Student: The target is the archaeal Transcription regulator PadR N-terminal domain-containing protein: MTEDPKKQFVQRISRSFLDILILRLIQAEPMWGYKIIKKTESLFEIKLRHGAIYPLLNTLEAEGYARSEKITKKGRIRKVYEITPKGIQLIDAYHEVLKEQLEKLDLQKEA

The starting minibinder is: SEDEAEFAFIISAFTELTRAVKRAIRNGASERRIRQLQRYAAQAREEMVDLKGEKGKRVADRITARIMQ

Co-folded model of the target and the binder:
Amino acid sequence: MTEDPKKQFVQRISRSFLDILILRLIQAEPMWGYKIIKKTESLFEIKLRHGAIYPLLNTLEAEGYARSEKITKKGRIRKVYEITPKGIQLIDAYHEVLKEQLEKLDLQKEA
Amino acid sequence: SEDEAEFAFIISAFTELTRAVKRAIRNGASERRIRQLQRYAAQAREEMVDLKGEKGKRVADRITARIMQ
């Protein structure tokens, strides 16, 4: 079934900025890989290959935007990711770029 | 259960990554790329063991043997 154009566009944008979306999720609450992918797929209506979560998280950690720690909770060991100060700075920069682009694209309001 | 759903997800991810390693070797990918994929698969394997212990290890070993034979 073909979805409406707005929904298709949202899915395209979410895939293009997946690293930022993940950082915003773990900024709100530190979480482990399975929870991250489940929330991402639910909130943004996209489907990710299950193996894709590992390169995504590995890259964010390697670049210093996220860090992880093994935590034992209820007898289970999980690798929990949380945002770093550098990751927060990246989210802030993303916000600034979006704000600037919207202001420039609002040229129609000058009339 | 939620633990069972999480384990199934990790199994699926480990399987996908292990197959990616096999394909990369078959297709003559660089040693750096093969090691990178192996590292991702190892991370998924570690999570299977973290979640299910010895059962996780046995399942991961069976998947590896089946794919890499």
């Amino acid at each position: 079934m073909t979805e409406d154009p707005k929904k298709q566009f949202v899915q395209r944008i979410s895939r293009s900025f997946l690293d930022i979306l993940i950082l915003r999720l773990i900024q709100a609450e530190p979480m482990w890989g399975y929870k991250i992918i489940k929330k991402t797929e639910s909130l943004f209506e996209i489907k990710l290959r299950h193996g894709a979560i590992y390169p995504l998280l590995n890259t964010l950690e390697a670049e210093g935007y996220a860090r992880s720690e093994k935590i034992t909770k209820k007898g289970r060991i999980r690798k929990v990711y949380e945002i770093t100060p550098k990751g927060i700075q990246l989210i802030d920069a993303y916000h600034e770029v979006l704000k600037e682009q919207l202001e420039k694209l609002d040229l129609q309001k000058e009339a | 259960s939620e633990d069972e759903a999480e384990f199934a997800f990790i199994i699926s991810a480990f399987t996908e990554l292990t197959r990616a390693v096999k394909r990369a070797i078959r297709n003559g990918a660089s040693e750096r790329r093969i090691r990178q994929l192996q590292r991702y698969a190892a991370q998924a394997r570690e999570e299977m063991v973290d979640l299910k212990g010895e059962k996780g290890k046995r399942v991961a070993d069976r998947i590896t043997a089946r794919i890499m034979q």

All structures and effects on binding here are computed, with nothing measured in an assay.

The first step is E6D. In the binder's first helix, Glu6 hydrogen-bonds to the target's Trp32, rests against Tyr34 and forms a salt bridge with Arg78. What happens when it is shortened?

Tutor: Predicted affinity decreases sharply. Asp6 gives up the target's Trp32 and Arg78, instead hydrogen-bonding to Tyr34 and pairing with Lys38. Other contacts shift too, and the binder's Asp3 loses its salt bridge to the target's Arg76. Glutamate's reach probably helps hold the helix in register.

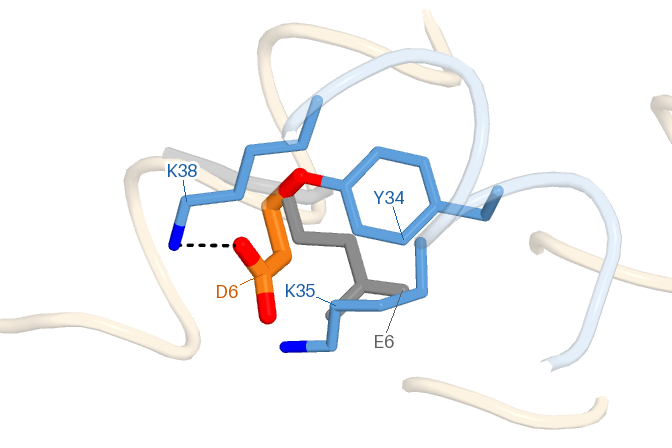
E6D near the target's Tyr34, Lys35 and Lys38, with the old binder overlaid on the new pose; the old side chain is gray, the new one orange and target residues blue. The close-ups each come from a single predicted structure, whose polar contacts are dashed; a bond that most other predictions lack is treated as absent in the text.

Student: What about E16W? Glu16, on the same helix, hydrogen-bonds to the backbone of the target's His50 and Gly51.

Tutor: That design is predicted to bind more weakly. Tryptophan leans on the target's Gly51 but makes neither hydrogen bond. A carboxylate suits exposed backbone NH groups at the start of a helix, and bulk apparently cannot replace it.

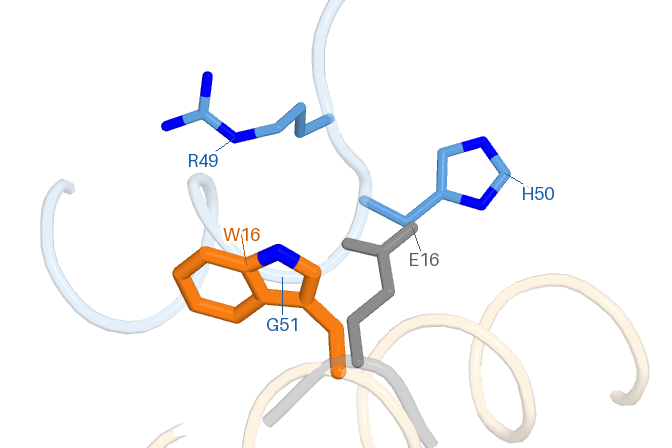
E16W beside the target's Arg49, His50 and Gly51.

Student: In the binder's second helix, Glu47 lies against the target's Tyr54 and hydrogen-bonds to it. How does E47D fare?

Tutor: Predicted affinity increases, and this design becomes the parent. Asp47 makes the same kinds of contact with that tyrosine, so the contacts alone don't explain the gain. Perhaps a shorter side chain has less freedom to lose when it forms the bond.

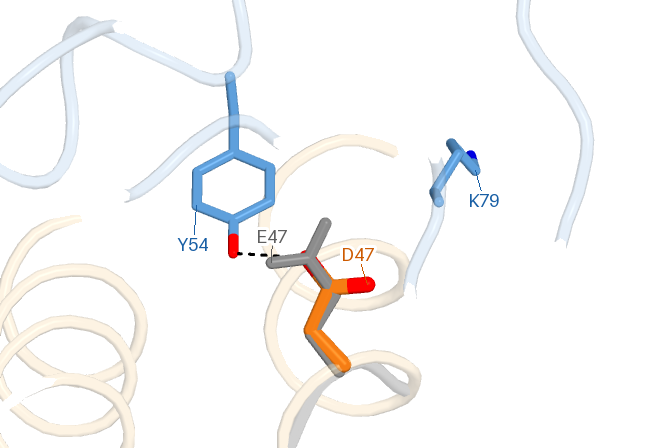
E47D with the target's Tyr54 and Lys79.

Student: With Asp47 in place, the next mutation is A13P. Ala13, in the first helix, sits against the target's His50 and Tyr54.

Tutor: The result is a large decrease in predicted affinity. Pro13 still touches both, and a few new contacts appear elsewhere. Proline lacks the backbone NH that a helix needs, though, and its ring may also crowd this spot.

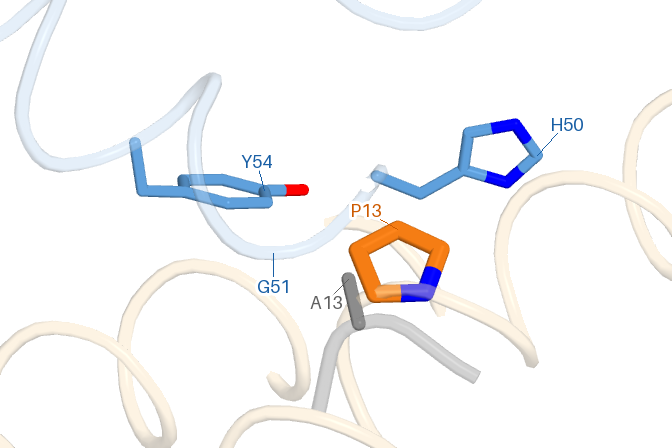
A13P next to the target's His50, Gly51 and Tyr54.

Student: Ala44, in the second helix, also touches the target's Tyr54. What does A44E do?

Tutor: It is predicted to bind much more weakly. No reliable bound arrangement emerges, so I can't describe new contacts. A plausible cause is that a long, charged side chain is forced into a space suited to a methyl group.

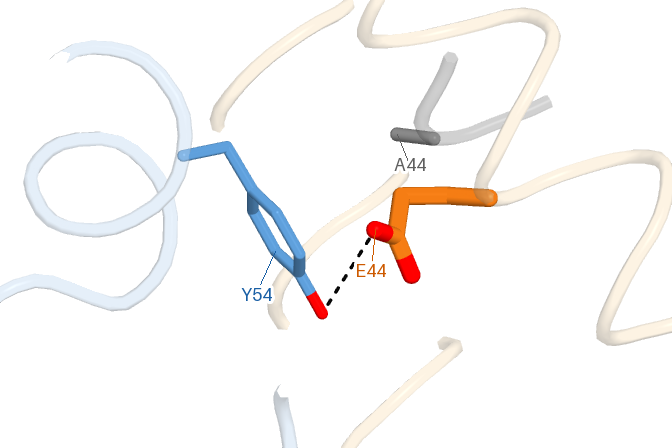
A44E and the target's Tyr54.

Student: Farther along that helix, Leu51 contacts the target's Arg76. What comes of L51F?

Tutor: The binder is predicted to bind more tightly, so the parent now carries both Asp47 and Phe51. The ring nestles among the target's Trp32, Arg76 and Arg78, and a backbone hydrogen bond to Arg76 appears. The binder's Asp3 loses its salt bridge with the target's Arg78, but the broader packing seems to outweigh that. Aromatic rings are good partners for both tryptophan and arginine.

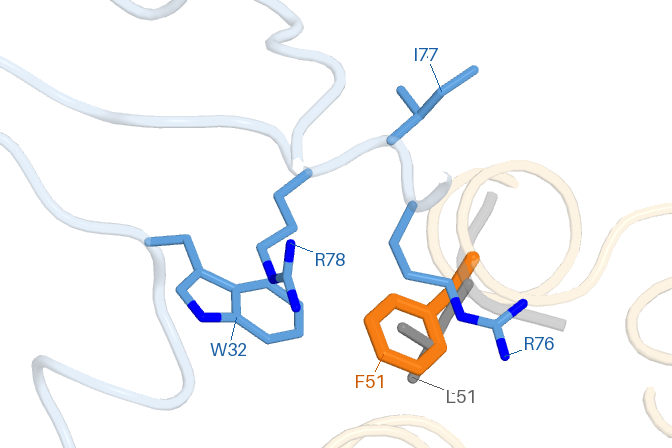
L51F with the target's Trp32, Arg76, Ile77 and Arg78.

Student: Back at Ala13, which touches the target's His50 and Tyr54, what about A13V?

Tutor: Predicted affinity falls steeply. Valine keeps both contacts, but the binder's Leu17 and Tyr40 come off the target's Tyr54, and its Phe51 leaves the target's Arg78. Taken with proline, this suggests that the position needs something small and helix-friendly, and that a branched side chain props the surfaces apart.

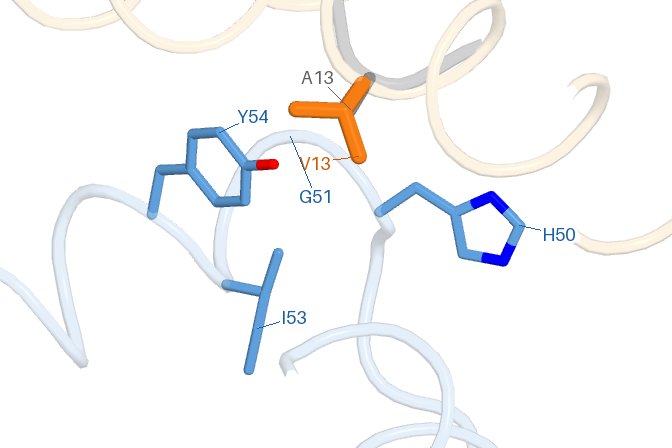
A13V alongside the target's His50, Gly51, Ile53 and Tyr54.

Student: Its neighbor Ser12 touches the target's His50 and hydrogen-bonds to it. Does S12N matter?

Tutor: Predicted affinity is about the same, and the parent keeps serine. Asn12 stays against the histidine without the hydrogen bond, which suggests that the bond contributes little.

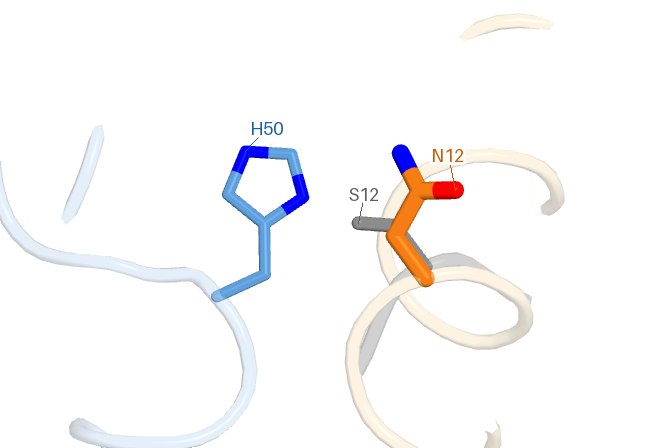
S12N beside the target's His50.

Student: Then there is E2D, near the binder's N-terminus. In the parent, Glu2 rests on the target's Tyr34 and hydrogen-bonds to it.

Tutor: There is no real change in predicted affinity, so Glu2 stays. Aspartate only grazes the tyrosine. Helix ends tend to fray, which may be why this contact is dispensable.

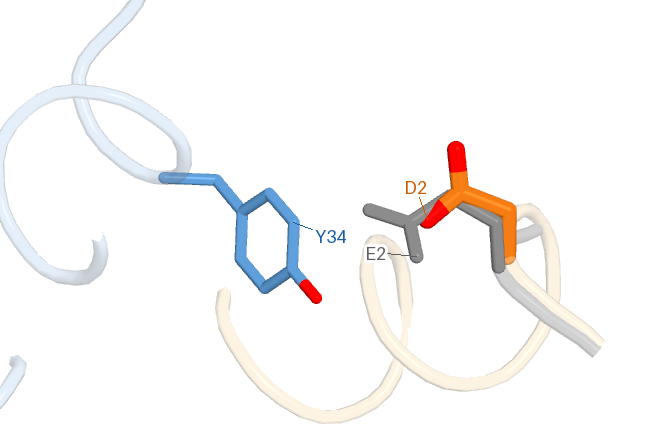
E2D near the target's Tyr34.

Student: In the second helix, Lys52 lies against the target's Arg76, putting two positive charges close together. What does K52R change?

Tutor: Very little in predicted affinity, and the mutation isn't carried forward. Arg52 no longer packs against the target's arginine but remains near it, so any repulsion presumably persists.

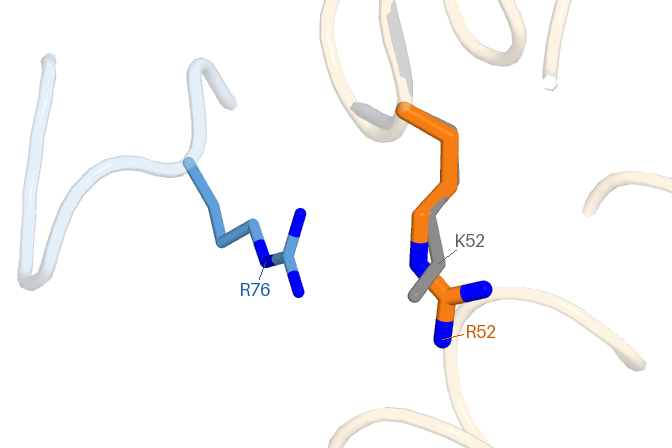
K52R with the target's Arg76.

Student: Next is F51M. Phe51 touches the target's Trp32, Arg76 and Arg78, and has that backbone hydrogen bond to Arg76.

Tutor: Predicted affinity decreases. Methionine keeps the target's Trp32 and the backbone bond but loses the packing against both arginines. Both leucine and methionine fall short of phenylalanine here, which points to the value of a flat ring that can meet the tryptophan and the arginines together.

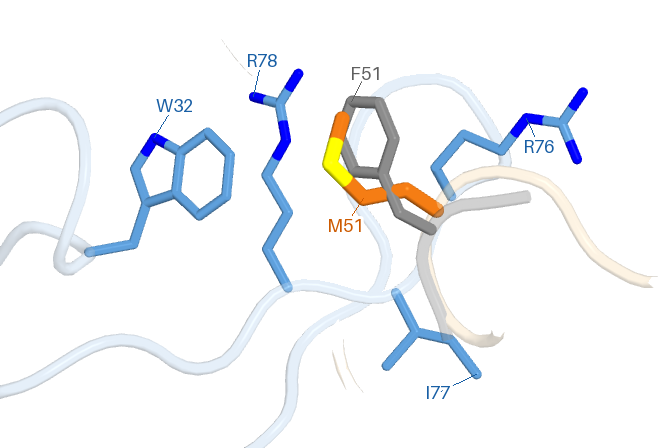
F51M near the target's Trp32, Arg76, Ile77 and Arg78.

Student: Tyr40, on the second helix, covers the target's Tyr54, Pro55 and Asn58. How about Y40H?

Tutor: It is predicted to bind about as tightly as the parent, which retains tyrosine. His40 loses the target's Tyr54 but still meets Pro55 and Asn58. A smaller ring seems adequate here.

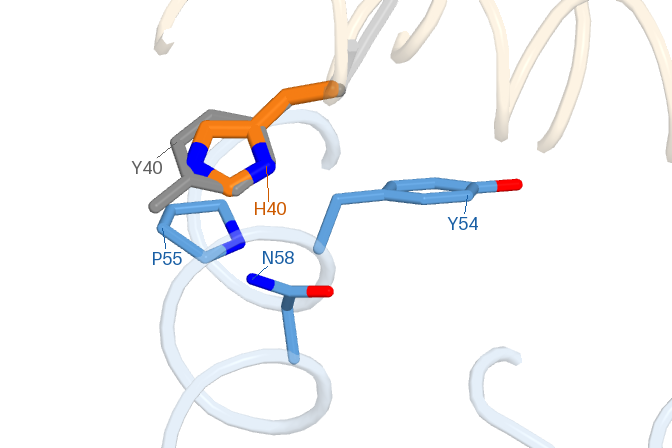
Y40H with the target's Tyr54, Pro55 and Asn58.

Student: In the first helix, the parent's Phe9 sits among the target's Gly33, Tyr34, Ile37, His50 and Ile53. What follows from F9L?

Tutor: Weaker predicted binding. Leucine keeps the target's Tyr34 and His50 and picks up Lys38, but it loses Gly33, Ile37 and Ile53. It probably doesn't reach far enough to fill this largely hydrophobic pocket.

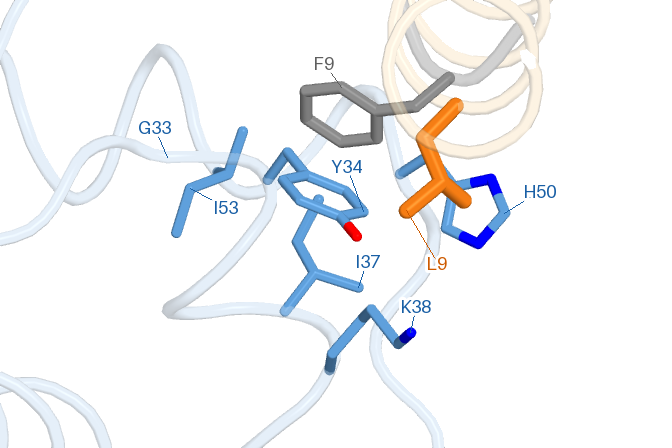
F9L among the target's Gly33, Tyr34, Ile37, Lys38, His50 and Ile53.

Student: And F9W, replacing the same phenylalanine in that pocket?

Tutor: Predicted affinity holds roughly steady, so Phe9 remains. Tryptophan keeps all of phenylalanine's partners and adds the target's Trp32 and Tyr54, while the binder's Glu16 stops packing against the target's Gly51. The pocket appears to favor an aromatic ring, with no further reward for a bigger one.

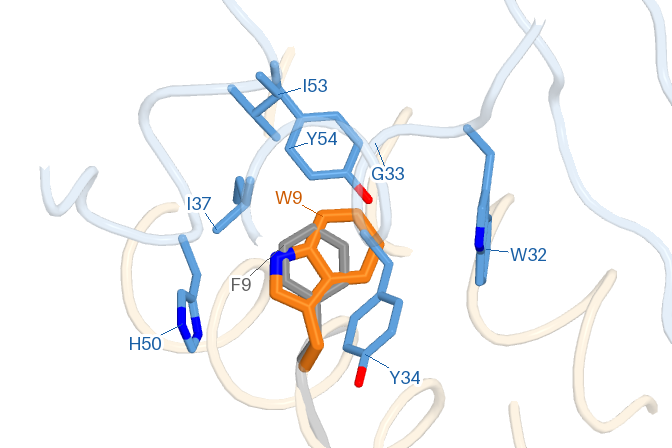
F9W among the target's Trp32, Gly33, Tyr34, Ile37, His50, Ile53 and Tyr54.

Student: E46R reverses a charge on the second helix, where Glu46 forms a salt bridge with the target's Lys70.

Tutor: That leaves predicted affinity essentially unchanged, and the parent stands. Arg46 has no lasting contact with the target. The bridge may be worth little because it is exposed to water, or because the binder's Asp50 also pairs with that lysine.

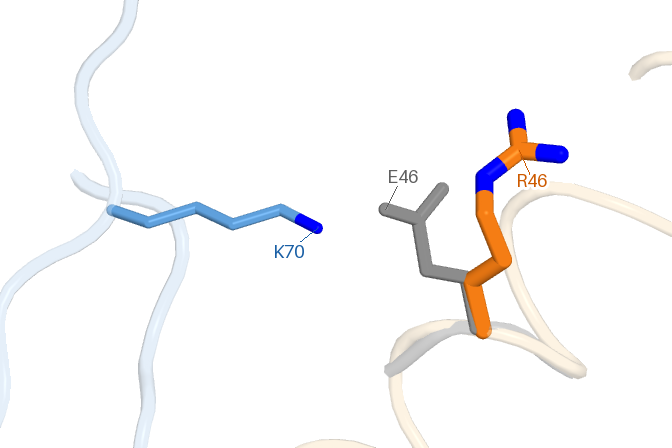
E46R and the target's Lys70.

Student: What about I10M? Ile10, in the first helix, touches the target's Trp32.

Tutor: The two designs are predicted to bind similarly, and isoleucine stays. Methionine doesn't settle against the target at all, so the original contact is probably a minor one.

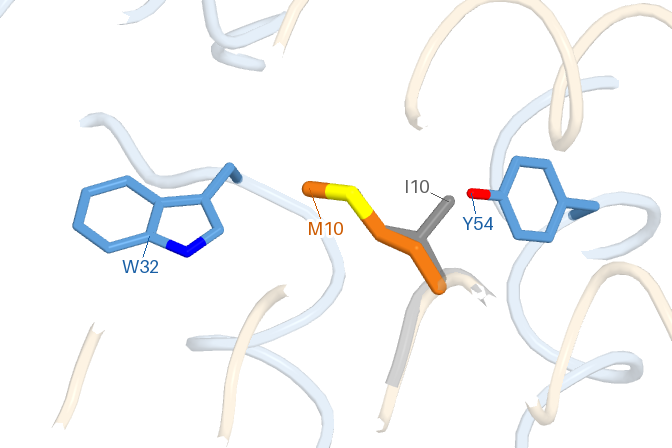
I10M with the target's Trp32 and Tyr54.

Student: Asp50, in the second helix, rests on the target's Lys70 and Ile77 and forms a salt bridge with the lysine. What is the effect of D50W?

Tutor: A large drop in predicted affinity. Trp50 touches only the target's Ile77. Next door, the binder's Phe51 loses the target's Arg78, and the binder's Lys52 stops packing against the target's Arg76. Both the missing charge and the added bulk could be responsible, and this step doesn't separate them.

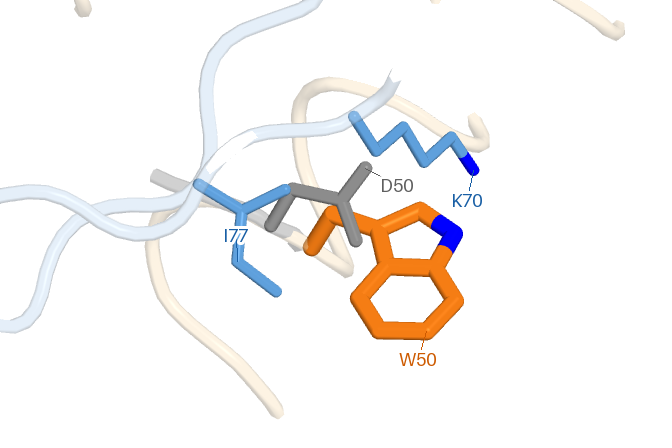
D50W beside the target's Lys70 and Ile77.

Student: Leu17, in the first helix, lies against the target's Gly51 and Tyr54. How does L17I compare?

Tutor: Predicted affinity hardly moves, so the parent keeps leucine. Isoleucine touches the same residues, suggesting that either shape supplies enough hydrophobic surface.

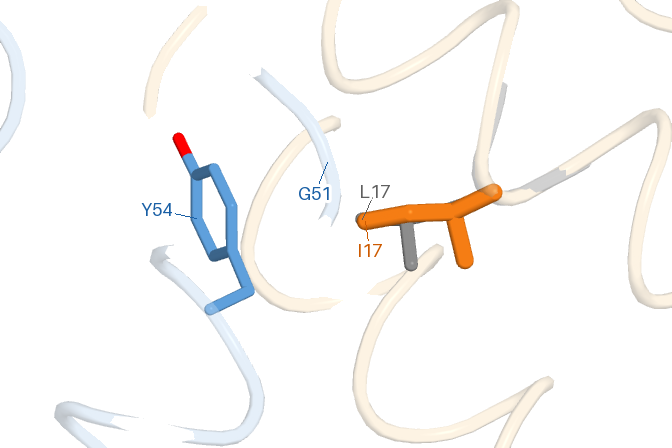
L17I near the target's Gly51 and Tyr54.

Student: D47E restores the original glutamate, now with Phe51 present. Asp47 touches the target's Tyr54 and hydrogen-bonds to it.

Tutor: This version is predicted to bind far more weakly. Glu47 keeps both interactions, but the binder's Phe9 loses the target's Ile53, its Phe51 loses the target's Trp32, and its Lys52 comes off the target's Arg76. The longer side chain may nudge the binder out of its closest fit. Aspartate is favored with either leucine or phenylalanine at binder position 51.

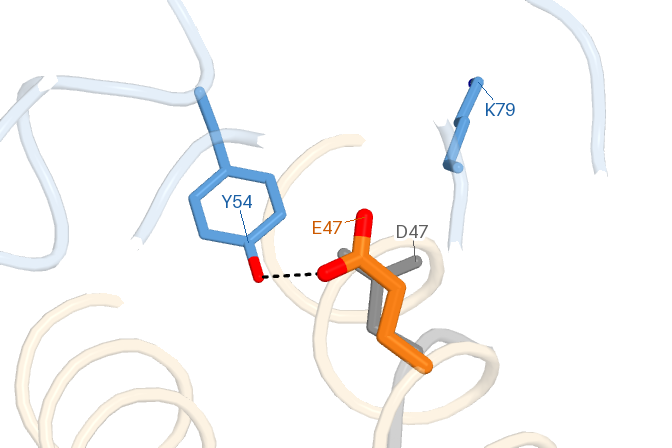
D47E next to the target's Tyr54 and Lys79.

Student: Which design comes out best overall?

Tutor: The one with E47D and L51F. It is predicted to bind much more tightly than the starting design, and its modelled interface is a confident one. Its sequence is: SEDEAEFAFIISAFTELTRAVKRAIRNGASERRIRQLQRYAAQAREDMVDFKGEKGKRVADRITARIMQ

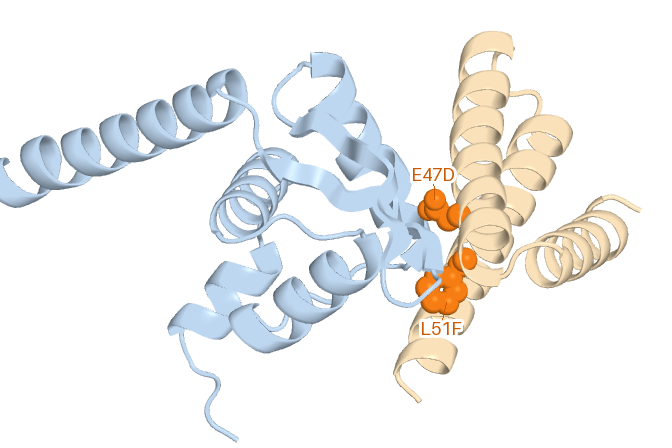
The whole final complex, with the target pale blue, the binder pale orange and the side chains that differ from the start shown as orange spheres.

Student: So what does this target want from a binder?

Tutor: The predictions favor aromatic side chains at two binder positions. At 9, phenylalanine or tryptophan fills the pocket lined by the target's Tyr34, Ile37, His50 and Ile53. At 51, phenylalanine sits among the target's Trp32, Arg76 and Arg78.

They also favor acidic residues, with length mattering where it was varied. The binder's Glu6 reaches the target's Arg78, and its Glu16 meets the backbone of the target's His50 and Gly51. Its short Asp47 bonds to the target's Tyr54, and its Asp50 pairs with the target's Lys70. Alanine is favored at binder positions 13 and 44, close against the target's Tyr54.

Binder positions 2, 10, 12, 17, 40, 46 and 52 each tolerate the one substitution tried. The changes the predictions disfavor are replacing the rings at 9 and 51 with aliphatic side chains, putting tryptophan at 16 or 50, shortening Glu6, lengthening Asp47, and crowding the two alanine sites with proline or valine at 13 or glutamate at 44.